The target is a bacterial acyl-CoA thioesterase of the YbgC/FadM family.

Target sequence: MARQDYRFFHPFRVRYSEIDAQSVVFNAHYLTYFDTAITEFFRHLGYDHQGYVKRTGKDFHLVKSLVLYEKPILFDAEIEVGVRIEKIGRSSITFALAIFAKGEETRYCTGEIVWVNTDQTTHKPEPVDNEFLELFETFETVKK

Starting minibinder, 64 residues: GYHIVLEFQIGPNELILYMFDENDELYHGEADKKTGLIEIYDEDDNLVEILPYTEETMRELYQP

All structures and effects on binding here are computed, based on how a prediction model judged the interface, and none was measured.

## Asparagine at position 43

The first change was E43N. The binder's E43 sat in a loop, resting against the target's G89 and hydrogen bonding to the backbone of R90, S91 and S92, as well as to both serine side chains.

The change was expected to reduce affinity and was dropped. N43 only grazed this target loop, probably because a shorter, neutral side chain could not match glutamate's reach or its strength as a hydrogen bond acceptor.

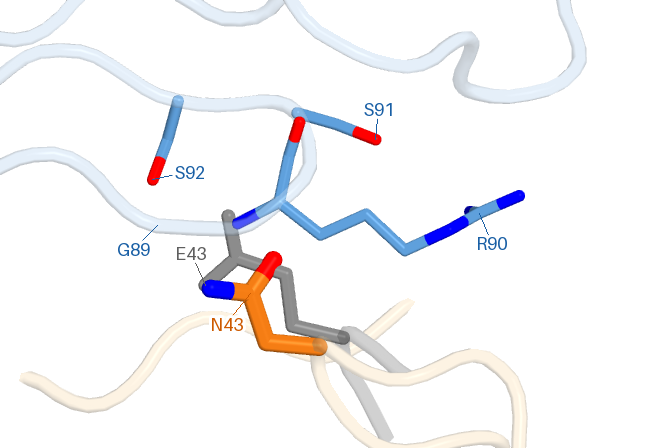
E43N beside the target's G89, R90, S91 and S92, with the old side chain gray, the new one orange and target residues blue. The close-ups each come from a single predicted structure, whose polar contacts are dashed; the discussion ignores those that don't recur across predictions.

## Tyrosine at position 25

E25Y replaced a glutamate on the binder's third strand that brushed the target's K87. Predicted affinity stayed about the same, so the starting sequence remained the working design. Y25 found no lasting partner, and the glutamate had apparently contributed little.

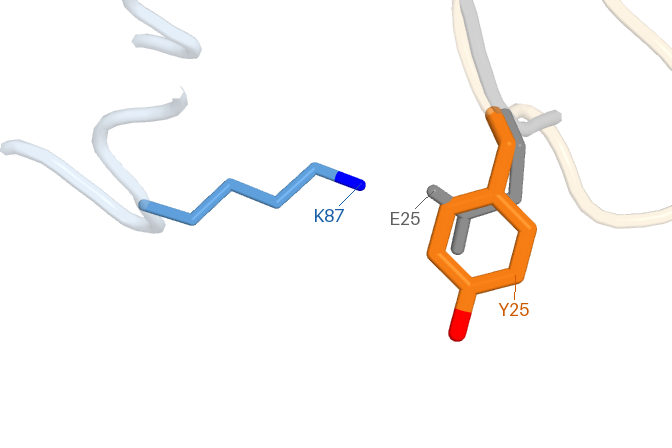
E25Y near the target's K87.

## Rings at positions 6 and 43

L6Y + E43H changed a first-strand leucine that touched the target's V63, along with the glutamate bound to the target's G89–S92 loop.

The pair was predicted to destabilize the complex severely and was discarded. The binder could no longer be placed with confidence. Losing E43 is a plausible cause, but the tyrosine may have contributed.

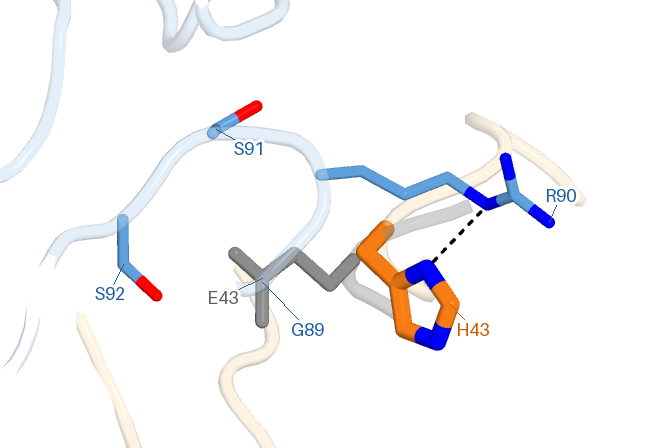
E43H with the target's G89, R90, S91 and S92.

## Aspartate at position 43

E43D kept the negative charge facing the target's G89–S92 loop while shortening the side chain by one carbon. This was expected to hurt, and E43 stayed.

D43 touched the target's R90 and still hydrogen bonded to its backbone and to S91, but the bonds to S92 and the S91 backbone were gone. Charge alone seemed insufficient without glutamate's length.

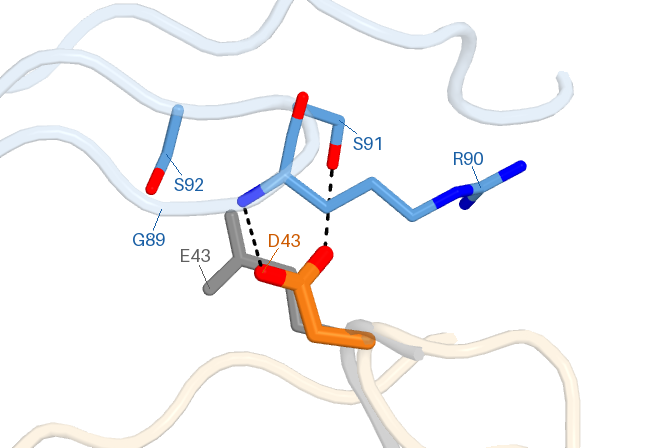
E43D at the target loop of G89, R90, S91 and S92.

## Glutamate at 10, tyrosine at 26

I10E + L26Y altered two nonpolar contacts: the binder's I10, on the first strand, lay against the target's H123, and its L26, on the third, against V116.

A large loss of affinity was predicted, and neither change was kept. No reliable binding arrangement emerged. Either the new charge or the bulkier ring could have been responsible.

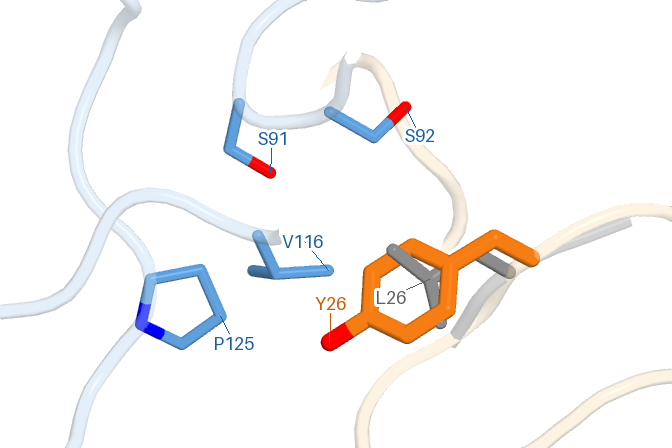
L26Y among the target's S91, S92, V116 and P125.

## Leucine at 20, phenylalanine at 25

Next came F20L + E25F. On the binder's second strand, F20 contacted the target's V63, K64 and V114, while E25 only skimmed the target's K87.

This variant was predicted to stabilize the complex and became the working design. L20 retained the K64 and V114 contacts, and F25 settled against K87, plausibly along the lysine's hydrocarbon stem. The binder's Y18 also gained a hydrogen bond to the target's T118.

These gains apparently outweighed two costs: E43 lost its bond to the target's S91 side chain, and the binder's D24 came close to the target's similarly charged E112. Neither change was tested alone, so the credit cannot be divided.

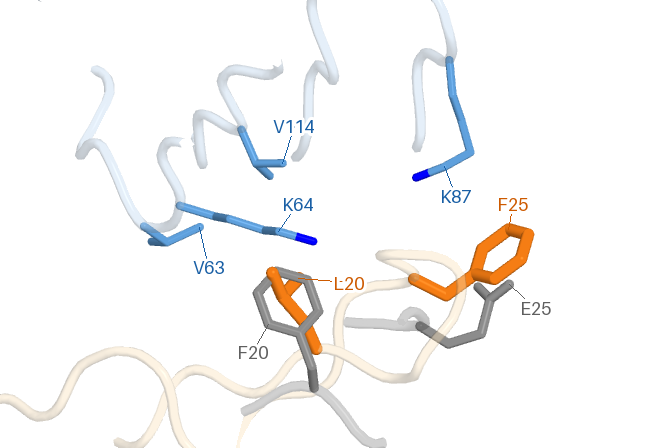
F20L + E25F with the target's V63, K64, K87 and V114.

## Tryptophan at position 43

E43W put the largest side chain in place of the glutamate that hydrogen bonded along the target's R90–S92 backbone. It was expected to reduce affinity sharply and was rejected. The binder's position became uncertain, likely because an indole is bulky and cannot accept hydrogen bonds as a carboxylate does.

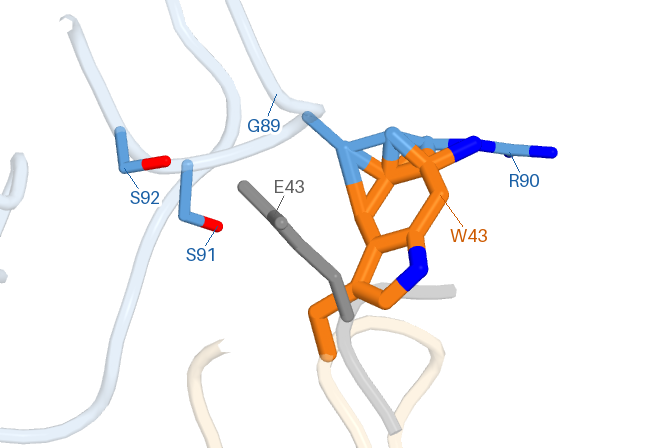
E43W next to the target's G89, R90, S91 and S92.

## Glutamine at 8, tyrosine at 43

F8Q + E43Y replaced the loop-binding glutamate and a first-strand phenylalanine that leaned on the target's H61 and H123.

Together they were expected to hurt badly, leaving the working design unchanged. There was no dependable model of the complex to inspect, though removing an aromatic contact and a polar anchor could have weakened both patches at once.

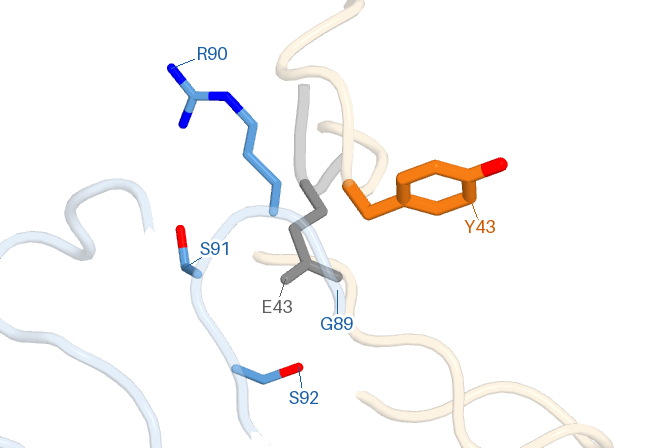
E43Y alongside the target's G89, R90, S91 and S92.

## Phenylalanine at 6, arginine at 43

L6F + E43R enlarged the leucine then touching the target's H61 and V63, and reversed the charge facing its G89–S92 loop.

The prediction was a strongly destabilized complex, so the variant was set aside. It had no trustworthy placement. Arginine would seem a poor match for backbone NH groups beside the target's R90, but its effect cannot be separated from that of F6.

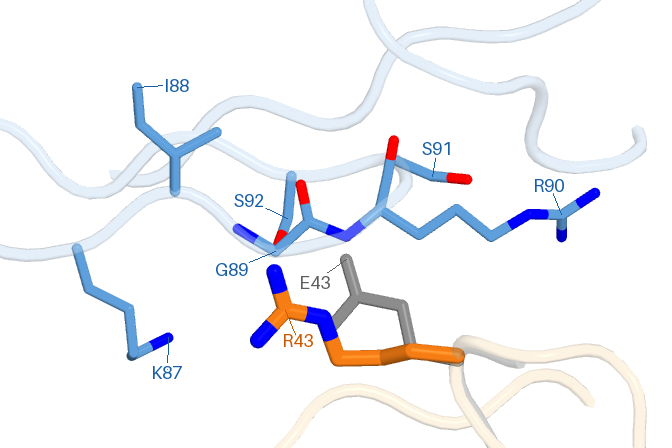
E43R, with the variant laid onto the earlier design's pose, near the target's K87, I88, G89, R90, S91 and S92.

## Leucine at 8, tyrosine at 24

F8L + D24Y changed the ring against the target's H61 and H123, plus a well-connected third-strand aspartate. D24 formed a salt bridge with the target's K64, made a backbone hydrogen bond to K87, touched V114 and sat near E112.

Affinity was expected to fall steeply, and both changes were dropped. The binding mode was unresolved. Any relief from repulsion by E112 may have been outweighed by the lost salt bridge, the added bulk or the missing F8 ring.

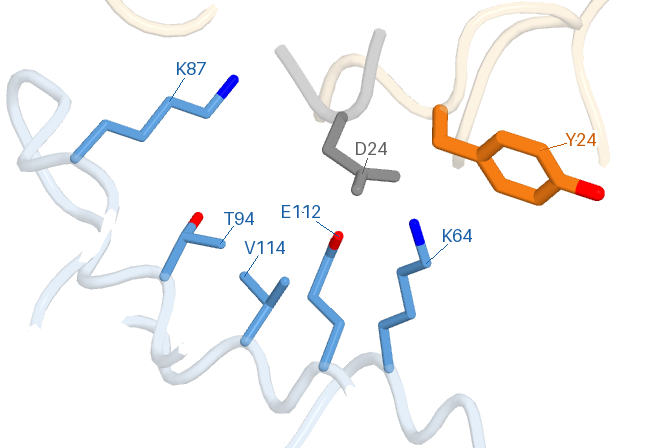
D24Y with the target's K64, K87, T94, E112 and V114.

## Hydroxyl groups at 16 and 25

I16T + F25Y modified a second-strand isoleucine lying against the target's H123 and K124, and the ring resting on its K87. The pair was predicted to destabilize the complex and was not carried forward.

Y25 maintained the K87 contact, whereas T16 scarcely reached the target's T122 and H123. That points to lost packing at position 16 as the likelier cause.

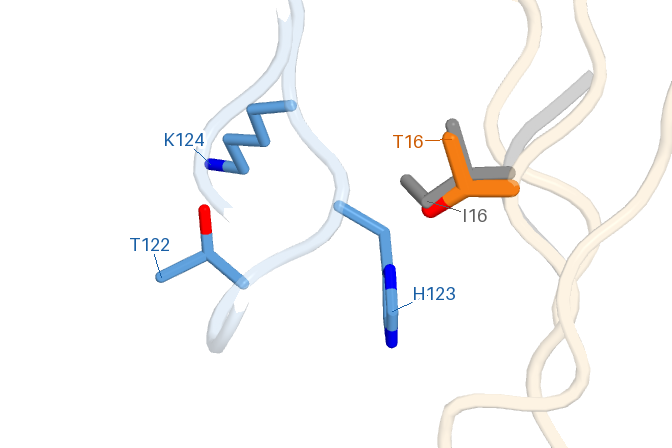
I16T near the target's T122, H123 and K124.

## Tryptophan at position 28

H28W enlarged a third-strand histidine that sat against the target's P125. It was expected to enhance affinity and joined the working design.

W28 kept the proline contact and extended to the target's K124. Aromatic faces pair well with proline rings and lysine stems, and the broader indole probably helped by covering both.

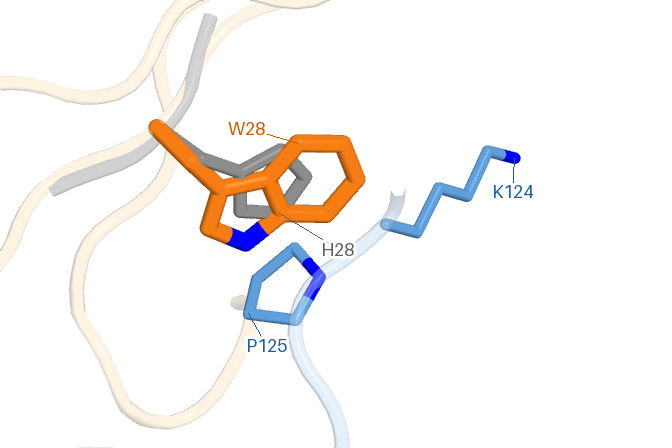
H28W beside the target's K124 and P125.

## Lysine at position 26

L26K introduced a charge where the binder's leucine met the target's V116. This single change was expected to hurt greatly, so L26 was retained.

K26 made no consistent contact. The binder also lost packing against the target's V63 and V114, and its D24 switched salt bridge partners from K64 to K87. Lysine seemingly suited this nonpolar patch so poorly that neighboring contacts shifted too.

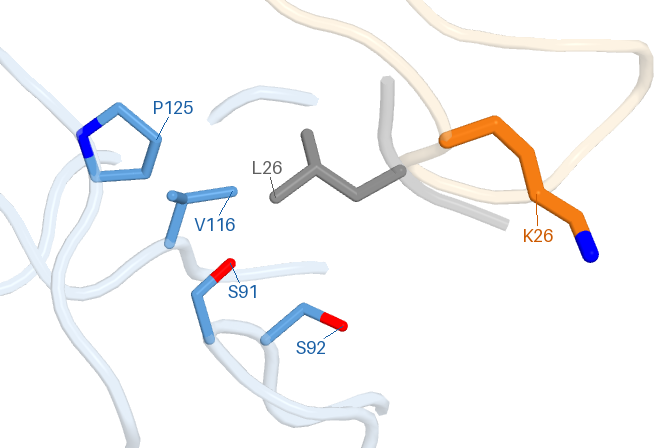
L26K with the target's S91, S92, V116 and P125.

## Aspartate at position 23

N23D added a negative charge to a binder loop residue in glancing contact with the target's K87. It was predicted to leave stability essentially unchanged and was not adopted. D23 remained just as peripheral, presumably too far out for a useful salt bridge.

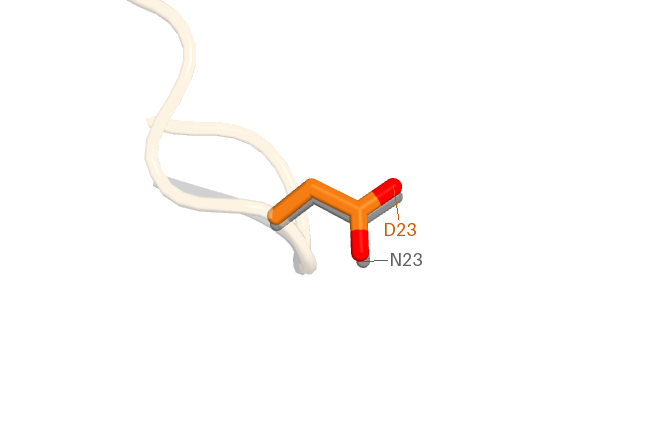
N23D, with no target residue close enough to be drawn.

## Leucine at 8, glutamate at 44

F8L + D44E revisited the ring against the target's H61 and H123 and lengthened a loop aspartate that just reached its R90. The variant was expected to reduce affinity, and the working design stood.

L8 still touched both histidines and E44 now lay against R90, but the binder lost Y18's hydrogen bond to the target's T118 and D24's contact with V114. Both F8L variants fared poorly, suggesting a preference for the ring, although neither isolated that change.

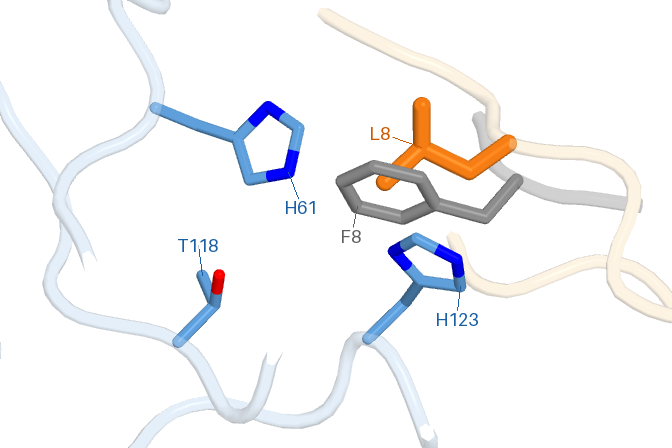
F8L among the target's H61, T118 and H123.

## Polar residues at 6 and 10

L6T + I10N replaced two nonpolar residues on the binder's first strand, which touched the target's V63 and H123, respectively. The pair was expected to help and was carried into the working design.

T6 contacted the target's H61, while N10 hydrogen bonded to H123 and the backbone of T122. The binder's L26 also picked up contact with the target's S92. A small neutral amide plausibly suited the polar groups of the T122–H123 loop, though T6 may share the credit.

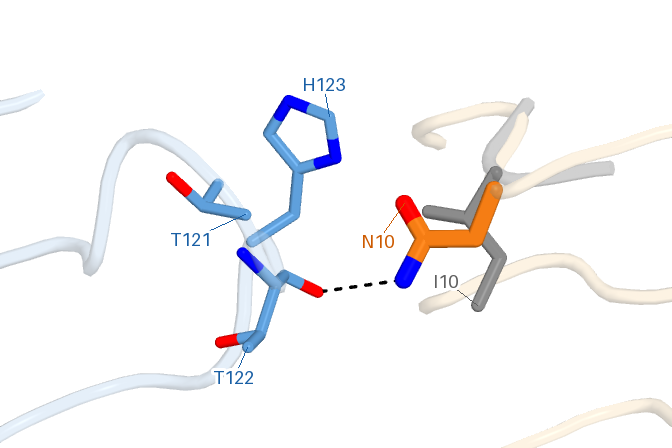
I10N with the target's T121, T122 and H123.

## Tyrosine at position 5

V5Y enlarged a first-strand valine that rested on the target's V63. It was predicted to destabilize the complex, and V5 was kept.

Y5 reached the target's V63 and K64, and some contacts formed elsewhere. However, the binder's T6 left the target's H61, and the hydrogen bonds from N10 and Y18 to the target's H123 and T118 side chains disappeared. Accommodating the ring may have nudged the binder's sheet out of alignment.

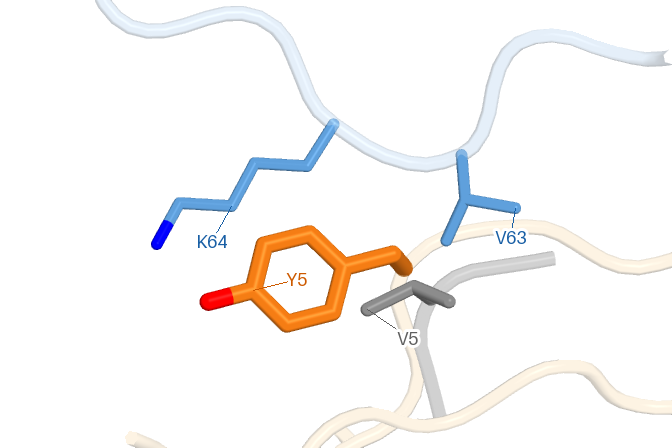
V5Y against the target's V63 and K64.

## What the predictions favor

The best design overall carried L6T + I10N + F20L + E25F + H28W. Its interface was modelled with confidence, and the complex was predicted to be far more stable than at the start.

Final sequence: GYHIVTEFQNGPNELILYMLDENDFLYWGEADKKTGLIEIYDEDDNLVEILPYTEETMRELYQP

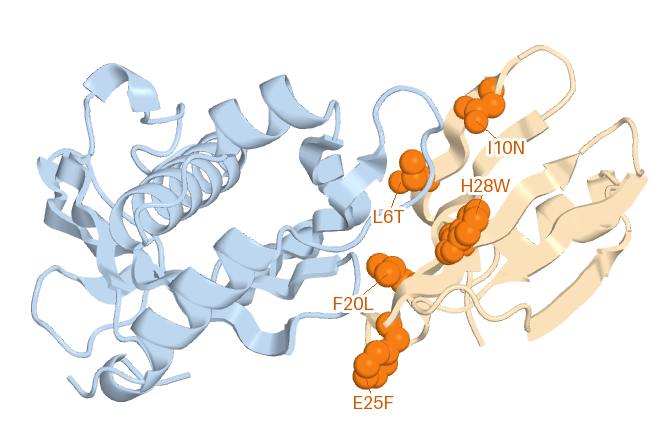
The whole final complex, with the target pale blue, the binder pale orange and side chains that differ from the start as orange spheres.

The clearest predicted preference is for glutamate at binder position 43, where it can hydrogen bond along the target's R90–S92 backbone. Asparagine and aspartate fell short, and every variant with a ring or arginine there fared far worse.

Across the target's strands, the predictions favor modest nonpolar side chains: valine at binder position 5 against V63, and leucine at 26 against V116. Leucine at 20 and phenylalanine at 25 were favored as a pair. Around the target's T122–P125 loop, they favor tryptophan at binder position 28 and, less certainly, phenylalanine at 8 and isoleucine at 16. Asparagine at 10, introduced with threonine at 6, adds hydrogen bonds there.

The binder's Y18 and the salt bridges from its D24, E30 and D45 to the target's K64, K124 and R90 complete the modelled interface, though none was tested alone. The predictions argue against replacing E43, putting lysine at 26, adding a bulky ring at 5 and, more tentatively, shrinking the side chains at 8 and 16.